# Mutating an antibody Fv against FAD-binding protein C1783.01

The target is the uncharacterized FAD-binding protein C1783.01 from Schizosaccharomyces pombe.

Target sequence: YGIFAAPILDVRVLTNPGAVKRTYNLCLDISKYPLLEGKDWKIGGSFGIMPPNSDAEVLHLAHLLKIPQHELYVTKVLRTNGGRWPTIWGEDKPRCLYTSLYHIFKWCSDFISKPPTKSLIRLLAEHTLNPVEKSVLLALSDFRQDESYCRICTQSCVTLPDILEAFPSCHPPVDHLISALPQLMPRWYSISNDPSLANKRLEMAFTVQEYHSPNGQSRTGICTGFLEDLALAFLKARHDGSLANKKFTVPMFRGVQQNPFAK

Starting Fv, with VH and VL each numbered sequentially: VH: EVQLVQSGAEVKKPGESLRISCKGSGYTFTEYYMHWVRQAPGQGLEWMGGISPNSGGTGYNQKFKGRVTISADKSISTAYLQWSSLKASDTAMYYCARSYDMGYEQSWFDPWGQGTLVTVSS VL: AIQLTQSPSSLSASVGDRVTITCSATQSLSYMHWYLQKPGQSPQLLIYLGSDRASGVPDRFSGSGSGTDFTLKISRVEAEDVGVYYCMQSLQYPWTFGQGTKVEIK

Here is the predicted structure of the unmutated complex.
Amino acid sequence: YGIFAAPILDVRVLTNPGAVKRTYNLCLDISKYPLLEGKDWKIGGSFGIMPPNSDAEVLHLAHLLKIPQHELYVTKVLRTNGGRWPTIWGEDKPRCLYTSLYHIFKWCSDFISKPPTKSLIRLLAEHTLNPVEKSVLLALSDFRQDESYCRICTQSCVTLPDILEAFPSCHPPVDHLISALPQLMPRWYSISNDPSLANKRLEMAFTVQEYHSPNGQSRTGICTGFLEDLALAFLKARHDGSLANKKFTVPMFRGVQQNPFAK
Amino acid sequence: EVQLVQSGAEVKKPGESLRISCKGSGYTFTEYYMHWVRQAPGQGLEWMGGISPNSGGTGYNQKFKGRVTISADKSISTAYLQWSSLKASDTAMYYCARSYDMGYEQSWFDPWGQGTLVTVSS
Amino acid sequence: AIQLTQSPSSLSASVGDRVTITCSATQSLSYMHWYLQKPGQSPQLLIYLGSDRASGVPDRFSGSGSGTDFTLKISRVEAEDVGVYYCMQSLQYPWTFGQGTKVEIK
Repeated sequence: YGIFAAPILDVRVLTNPGAVKRTYNLCLDISKYPLLEGKDWKIGGSFGIMPPNSDAEVLHLAHLLKIPQHELYVTKVLRTNGGRWPTIWGEDKPRCLYTSLYHIFKWCSDFISKPPTKSLIRLLAEHTLNPVEKSVLLALSDFRQDESYCRICTQSCVTLPDILEAFPSCHPPVDHLISALPQLMPRWYSISNDPSLANKRLEMAFTVQEYHSPNGQSRTGICTGFLEDLALAFLKARHDGSLANKKFTVPMFRGVQQNPFAK
Repeated sequence: EVQLVQSGAEVKKPGESLRISCKGSGYTFTEYYMHWVRQAPGQGLEWMGGISPNSGGTGYNQKFKGRVTISADKSISTAYLQWSSLKASDTAMYYCARSYDMGYEQSWFDPWGQGTLVTVSS
Repeated sequence: AIQLTQSPSSLSASVGDRVTITCSATQSLSYMHWYLQKPGQSPQLLIYLGSDRASGVPDRFSGSGSGTDFTLKISRVEAEDVGVYYCMQSLQYPWTFGQGTKVEIK
């Protein structure tokens, strides 16, 4: 089944003064969620959220890859290779997809939440012109030892954009890159209320996951960062009196779905 | 007409206890955080700490931790700042301020109370 | 803790002058909040979220900036603008203020 765009009805800041971590409560309108008879929401049950990458991160990646901004949105035909490029949406059969690089980077590719795999780094090394830069990437991708990879990529929370910035002579083909990137996966949350059919509201709490980039900048997890951005925008719109003119939705699905794109 | 009304000026001796108050009106008291801000004579503003009136959760600037206690009584929409043993260095103007907590970086004080002057001298 | 440094510490202006106050942070911020404390009064919110004016604040007041450097401007200062101006950050506890900029009108 598809992903449901659940409207945000309310946001509460749960963070106590002086707290190190930020916590919020979201109230979602699930009144229009398609329910099957006898399959209702339960307190303590789970649901999935399908977090997109931020537009800022997508545009930044496109810049590093030297993709002109207008070409990012051009509709392209992509062939999935059943089971090889783990079909972007969990499909196991080859087909043609009509989509854009923007949509792929926004909704389908995980280039932020995890360090690049060694195989992705090897692809980058193969398309790096500067011999010094290439030798560093080859050392990071060396399957015979993990010391450099663990210290630099895993422990320092390095992302694909970080590598592209650090290695300016690296120009991978975009089609190869998309095939090598992992798929964005849903994040799972507990329902904190008892949503009856008459109530049709789902409440959840989340804590923002933070980490630091190699240059010391604070970063957030994809899903909790996405949710915080929505929460902040909702709160600002409510404060400004502009809430009626704006739509705030969370792409979600009930916890019985294994992969929302399998349909 | 959101208002924060503080208790009156206090003159105390070192070692004495004191509790000052801040009563909020014109809004739902439990939906916003309340903070205390200190201004020593001729000096700038210092955040002392705050409270969530709904949960009772508190946080303190390390400089004042253990020196003061922040509390609230939501049934009467009132927050408190309390010392068990005052020092002369506690002489200052003390403001309560409601935070417009809209999350990360989106928090500011509006409104402020009128201030409570606390003078601690022999 | 994030430290905020205002410049200048004090200034004297004539009615109609343009006044500029800066606030420098020890860490990068997205937003700065600004308060005015008129003589004998409590602080009052002037600018929030970097550039938004609080209710009742005249449009001669403007805020701008990002990163570590933020600016409050008064395009045409008036006699009622006397007082001490404070910047504040709410990125990280403890929340902190700048040391203040005293504005006097000749």

All structures and outcomes here are computed predictions, and experiments might tell a different story.

## Step 1: VH M102L + E105G

Q: The starting Fv, our first baseline, has no reliable placement on the target, so its contacts are unknown. What happens if CDR-H3 trades Met102 for leucine and Glu105 for glycine?

A: The design ranks about level, and the baseline stays. A branched side chain and a lost charge leave the placement unresolved.

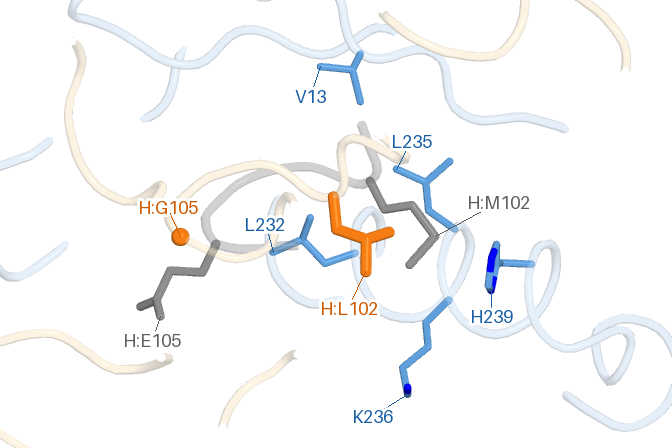
VH M102L + E105G near target Leu235 and His239, with old side chains gray, new ones orange and target residues blue. In every panel, a dashed line is a polar contact in that particular model; a bond that most other predictions lack is treated as absent in the text.

## Step 2: VH G59N + M102L

Q: What if Leu102 comes with asparagine in place of CDR-H2 Gly59, whose contacts are also unknown?

A: This pair probably ranks lower and is dropped. There is still no dependable interface to explain why.

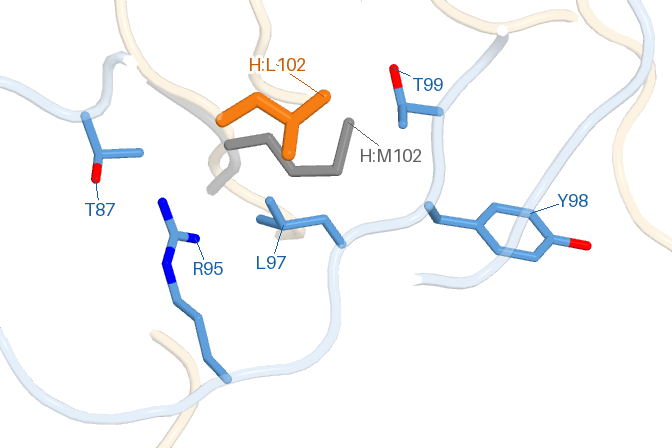
VH M102L near target Arg95, Leu97 and Tyr98, with the old binder overlaid on the new pose.

## Step 3: VH S99G + M102L

Q: And if Leu102 comes with glycine in place of CDR-H3 Ser99, again without contacts to guide us?

A: The design ranks far higher and becomes the baseline. A defined pose appears, with VH Leu102 against target Leu235 and His239, a suitable surface for a nonpolar side chain. VH Gly99 makes no lasting contact and may help the loop bend, but neither mutation is tested alone.

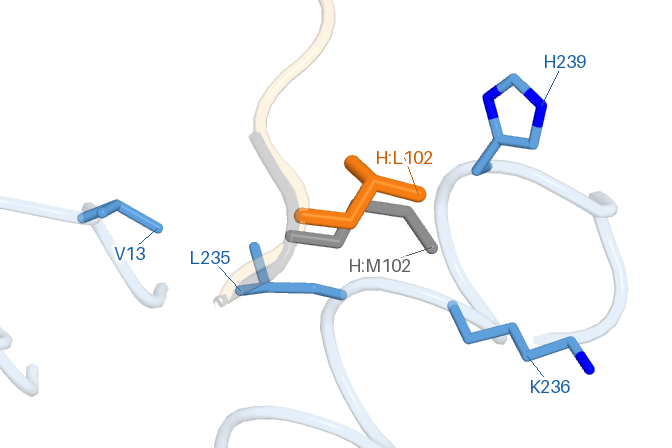
VH M102L near target Val13, Leu235, Lys236 and His239.

## Step 4: VH G99S + D101M

Q: VH Gly99 has no stable target contact, and Asp101 only grazes target Val13. How do serine at 99 and methionine at 101 fare?

A: The calculation strongly disfavors them. The pose becomes uncertain, although methionine might seem a natural partner for valine. Either mutation could be responsible.

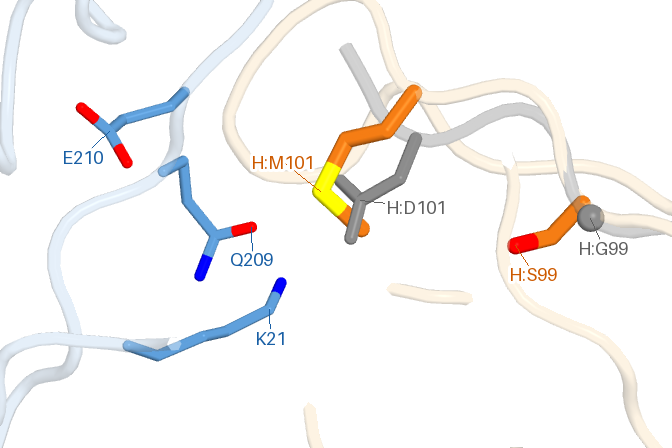
VH G99S + D101M with target Lys21, Gln209 and Glu210, the old binder overlaid on the new pose.

## Step 5: VH G99S + D101P

Q: Suppose Ser99 comes with proline replacing VH Asp101, at the edge of target Val13?

A: This ranks far below the baseline, with no trustworthy placement. Proline restricts the backbone and removes a polar group, and either effect might unsettle the loop.

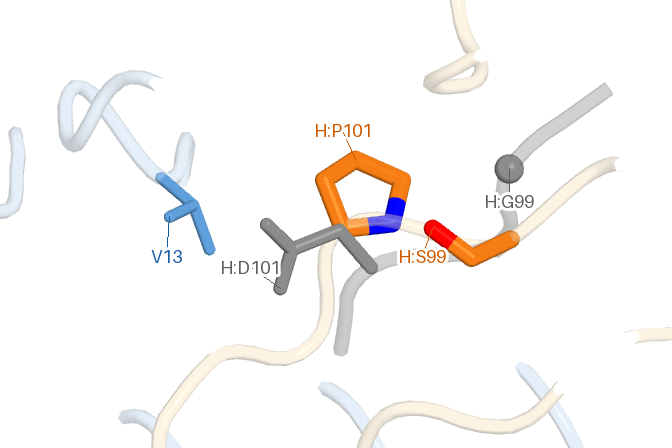
VH G99S + D101P beside target Val13.

## Step 6: VH G99S + D101Y

Q: Again with Ser99, what does tyrosine do where VH Asp101 brushes target Val13?

A: It underperforms slightly in silico and is not kept. VH Tyr101 rests against target Val13 and Tyr24, hydrogen bonding to the latter. The pose shifts: VH Glu31 gains a salt bridge to target Arg238, and VH Ser55 a hydrogen bond to target Asn16.

Meanwhile, VH Leu102 leaves target His239, and VH Tyr104 loses its packing with target Leu232 and its backbone hydrogen bond to target Tyr24. These losses plausibly outweigh the gains.

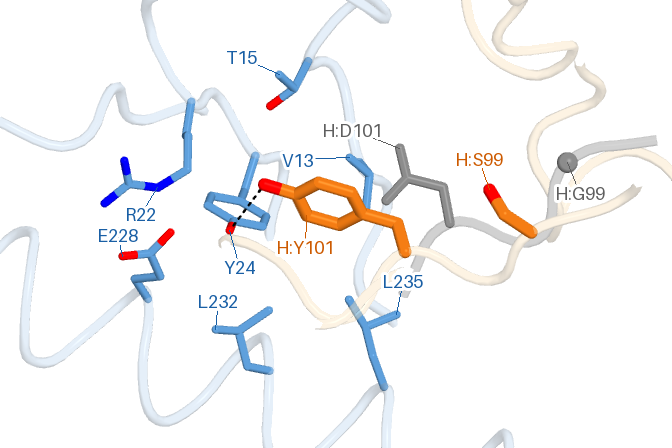
VH G99S + D101Y among target Val13, Arg22, Tyr24 and Leu232.

## Step 7: VH G99S + D101I

Q: What about Ser99 plus isoleucine, replacing the light touch of VH Asp101 on target Val13?

A: The design ranks far lower and has no clear pose. Among these Ser99 variants, only Tyr101 preserves one, suggesting that position 101 prefers a side chain that readily hydrogen bonds.

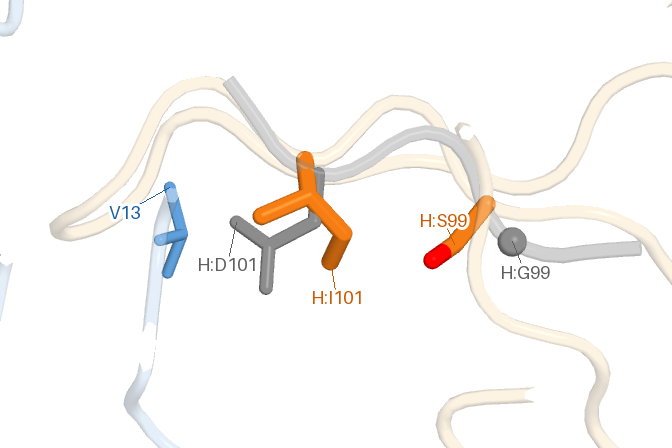
VH G99S + D101I beside target Val13.

## Step 8: VH S55Y

Q: In CDR-H2, Ser55 just reaches target Asn16. What follows from enlarging it to tyrosine?

A: The mutation is disfavored by the calculation, so serine stays. VH Tyr55 hydrogen bonds to target Arg12, but the backbone bond between VH Gly59 and target Pro17 disappears. The ring may nudge the loop out of alignment.

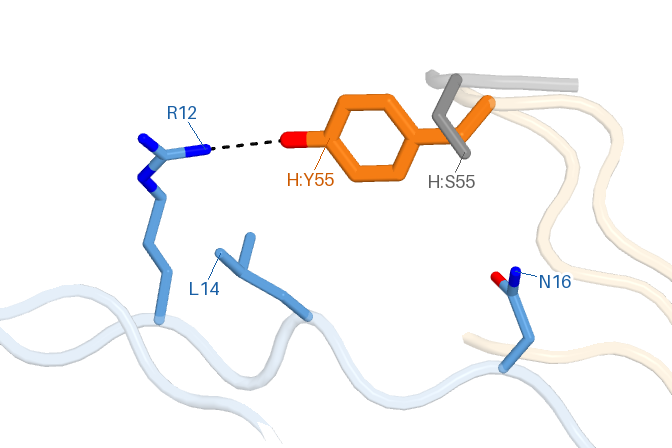
VH S55Y near target Arg12, Leu14 and Asn16.

## Step 9: VH G99S + Y100H + D101N

Q: VH Tyr100 lies against target His239, VH Asp101 skims target Val13, and VH Gly99 has no regular partner. What do Ser99, His100 and Asn101 do together?

A: They outperform the baseline in silico and are carried forward. Ser99 makes no lasting contact, while His100 and Asn101 only graze target His239 and Val13, respectively, so contacts do not explain the gain. Glycine at 99 is evidently dispensable here, and asparagine fits the suggested polar preference at 101.

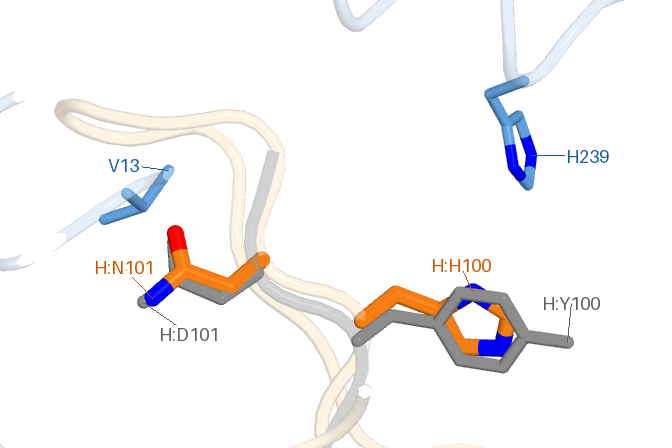
VH Y100H + D101N near target Val13 and His239.

## Step 10: VH G57Y + G59N + N101I + VL L49W

Q: VH Gly57 lightly touches target Asn16 and Pro17, VH Gly59 target Pro17 and Gly18, and VH Asn101 target Val13. VL Leu49 leans on target Lys236. What if they become tyrosine, asparagine, isoleucine and tryptophan?

A: The combination ranks far lower and is discarded. No reliable pose remains. Crowding at the glycines or lost polarity at 101 could contribute, but the effects cannot be separated.

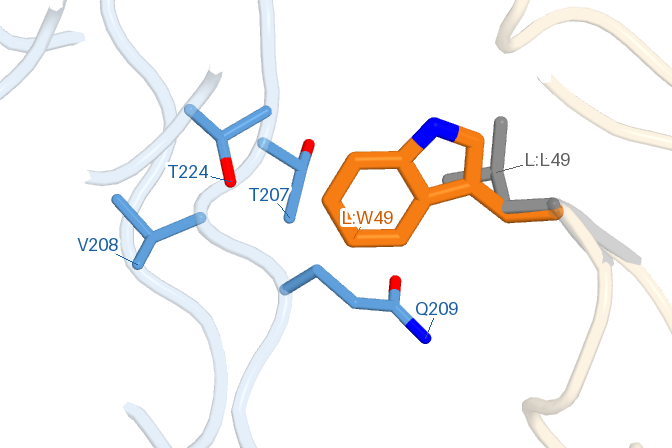
VL L49W near target Thr207, Val208 and Gln209, with the old binder overlaid on the new pose.

## Step 11: VH Y104R + S107N + VL L49F + L91Y

Q: VH Tyr104 sits against target Arg22 and Leu232, with a backbone hydrogen bond to target Tyr24. VL Leu49 meets target Lys236, while VH Ser107 and VL Leu91 lack stable contacts. How does changing all four fare?

A: The calculation favors the set, our new baseline. VH Arg104 keeps the tyrosine's contacts and adds a salt bridge to target Glu228, which may offset the like charge of target Arg22 nearby. VL Phe49 still meets Lys236, VL Tyr91 brushes target Arg22, Glu210 and Ser218, and VH Asn107 finds no steady partner.

VH Gln106 gains a hydrogen bond to the backbone of target Leu232, while VL Tyr48 loses one to target His239. The salt bridge is an appealing explanation, but no mutation is isolated.

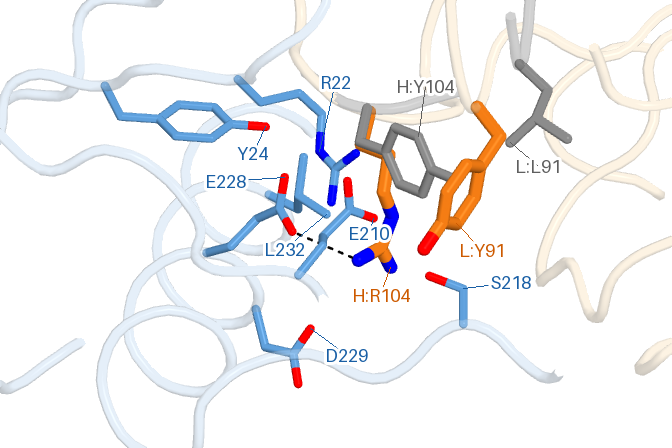
VH Y104R + VL L91Y among target Arg22, Tyr24, Glu210, Glu228 and Leu232.

## Step 12: VH Q62Y + VL F49L + A54F

Q: VL Phe49 rests on target Lys236, whereas VH framework Gln62 and VL Ala54 have no persistent contact. What if leucine returns at 49 and the other two become aromatic?

A: The design ranks higher and takes over as baseline. VL Leu49 still meets Lys236, and neither new ring settles on the target, so the contacts leave this gain unexplained.

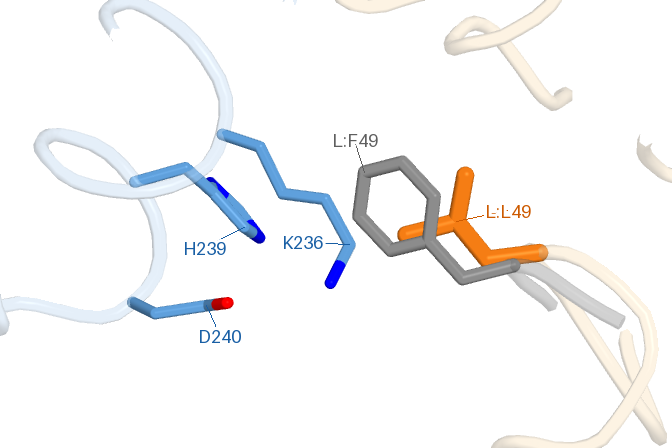
VL F49L near target Lys236, His239 and Asp240.

## Step 13: VH G50L

Q: CDR-H2 Gly50 makes glancing contact with target Pro17. What does leucine do here?

A: It underperforms by a wide margin in silico, and the placement becomes uncertain. There is probably too little room for it, and glycine stays.

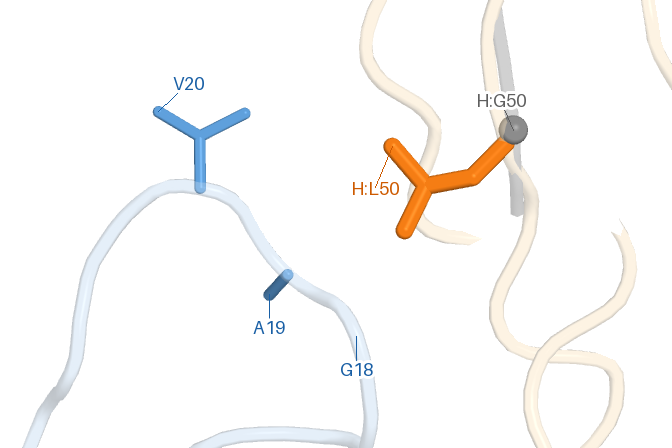
VH G50L near target Gly18, Ala19 and Val20, with the old binder overlaid on the new pose.

## Step 14: VH Y33T

Q: CDR-H1 Tyr33 lies against target Pro17 and hydrogen bonds to the backbone of target Thr15. How does the smaller threonine compare?

A: The ranking is essentially unchanged, and the baseline keeps tyrosine. VH Thr33 loses the hydrogen bond but still meets Pro17, now joined by VH His35, which may compensate.

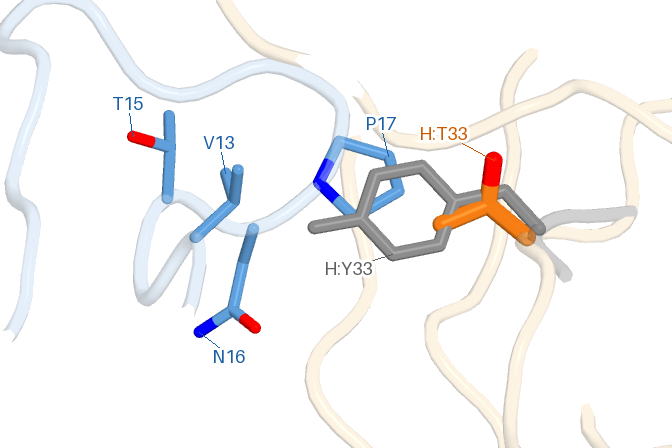
VH Y33T near target Thr15, Asn16 and Pro17.

## Step 15: VL Q27R + S30K + F54A

Q: VL Gln27 grazes target Ser218, while VL Ser30 and Phe54 have no steady partners. What comes of two positive charges in CDR-L1 plus alanine at 54?

A: The design roughly ties with the baseline and is not adopted. VL Arg27 only brushes Ser218, and Lys30 and Ala54 make no lasting contact, which may be why little changes.

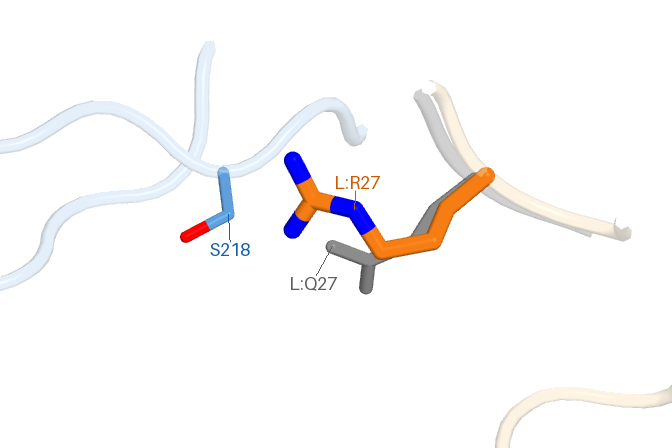
VL Q27R beside target Ser218.

## What the target wants from a binder

The best design comes from step 12 and ranks far above the start, with a confidently predicted interface. It carries VH Q62Y + Y100H + D101N + M102L + Y104R + S107N and VL A54F + L91Y.

Final sequence: VH: EVQLVQSGAEVKKPGESLRISCKGSGYTFTEYYMHWVRQAPGQGLEWMGGISPNSGGTGYNYKFKGRVTISADKSISTAYLQWSSLKASDTAMYYCARSHNLGREQNWFDPWGQGTLVTVSS VL: AIQLTQSPSSLSASVGDRVTITCSATQSLSYMHWYLQKPGQSPQLLIYLGSDRFSGVPDRFSGSGSGTDFTLKISRVEAEDVGVYYCMQSYQYPWTFGQGTKVEIK

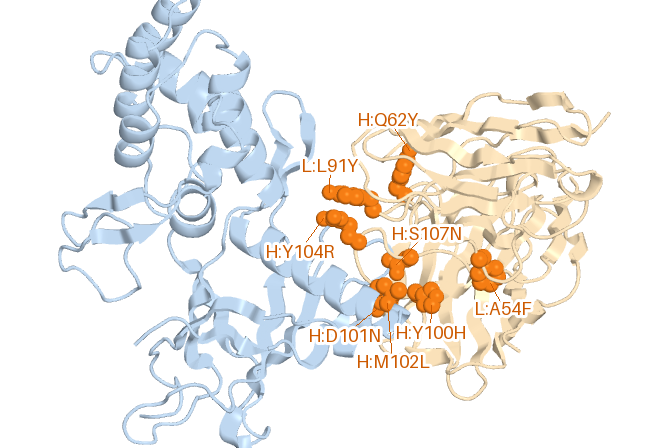
The final complex, with the target pale blue, the binder pale orange and side chains that differ from the start as orange spheres.

The predictions favor a CDR-H3 that covers the target's helical stretch from Glu228 to His239. Nonpolar VH Leu102 meets target Leu235 and His239, with aromatic VH Trp108 also on His239. Positive VH Arg104 pairs with target Glu228 and keeps a backbone bond to target Tyr24, while polar VH Gln106 bonds to the backbone of target Leu232. Alongside, small, polar VH Asn101 rests on target Val13, and hydrophobic VL Leu49 on target Lys236.

At the target's Pro17 loop, they favor a close fit: a backbone bond from VH Gly59, and packing from VL Tyr93 and either tyrosine or threonine at VH 33.

They disfavor leucine at VH 50, tyrosine at VH 55 and, in the combinations tried, nonpolar residues at VH 101. They also disfavor new contacts that come at the cost of existing backbone hydrogen bonds.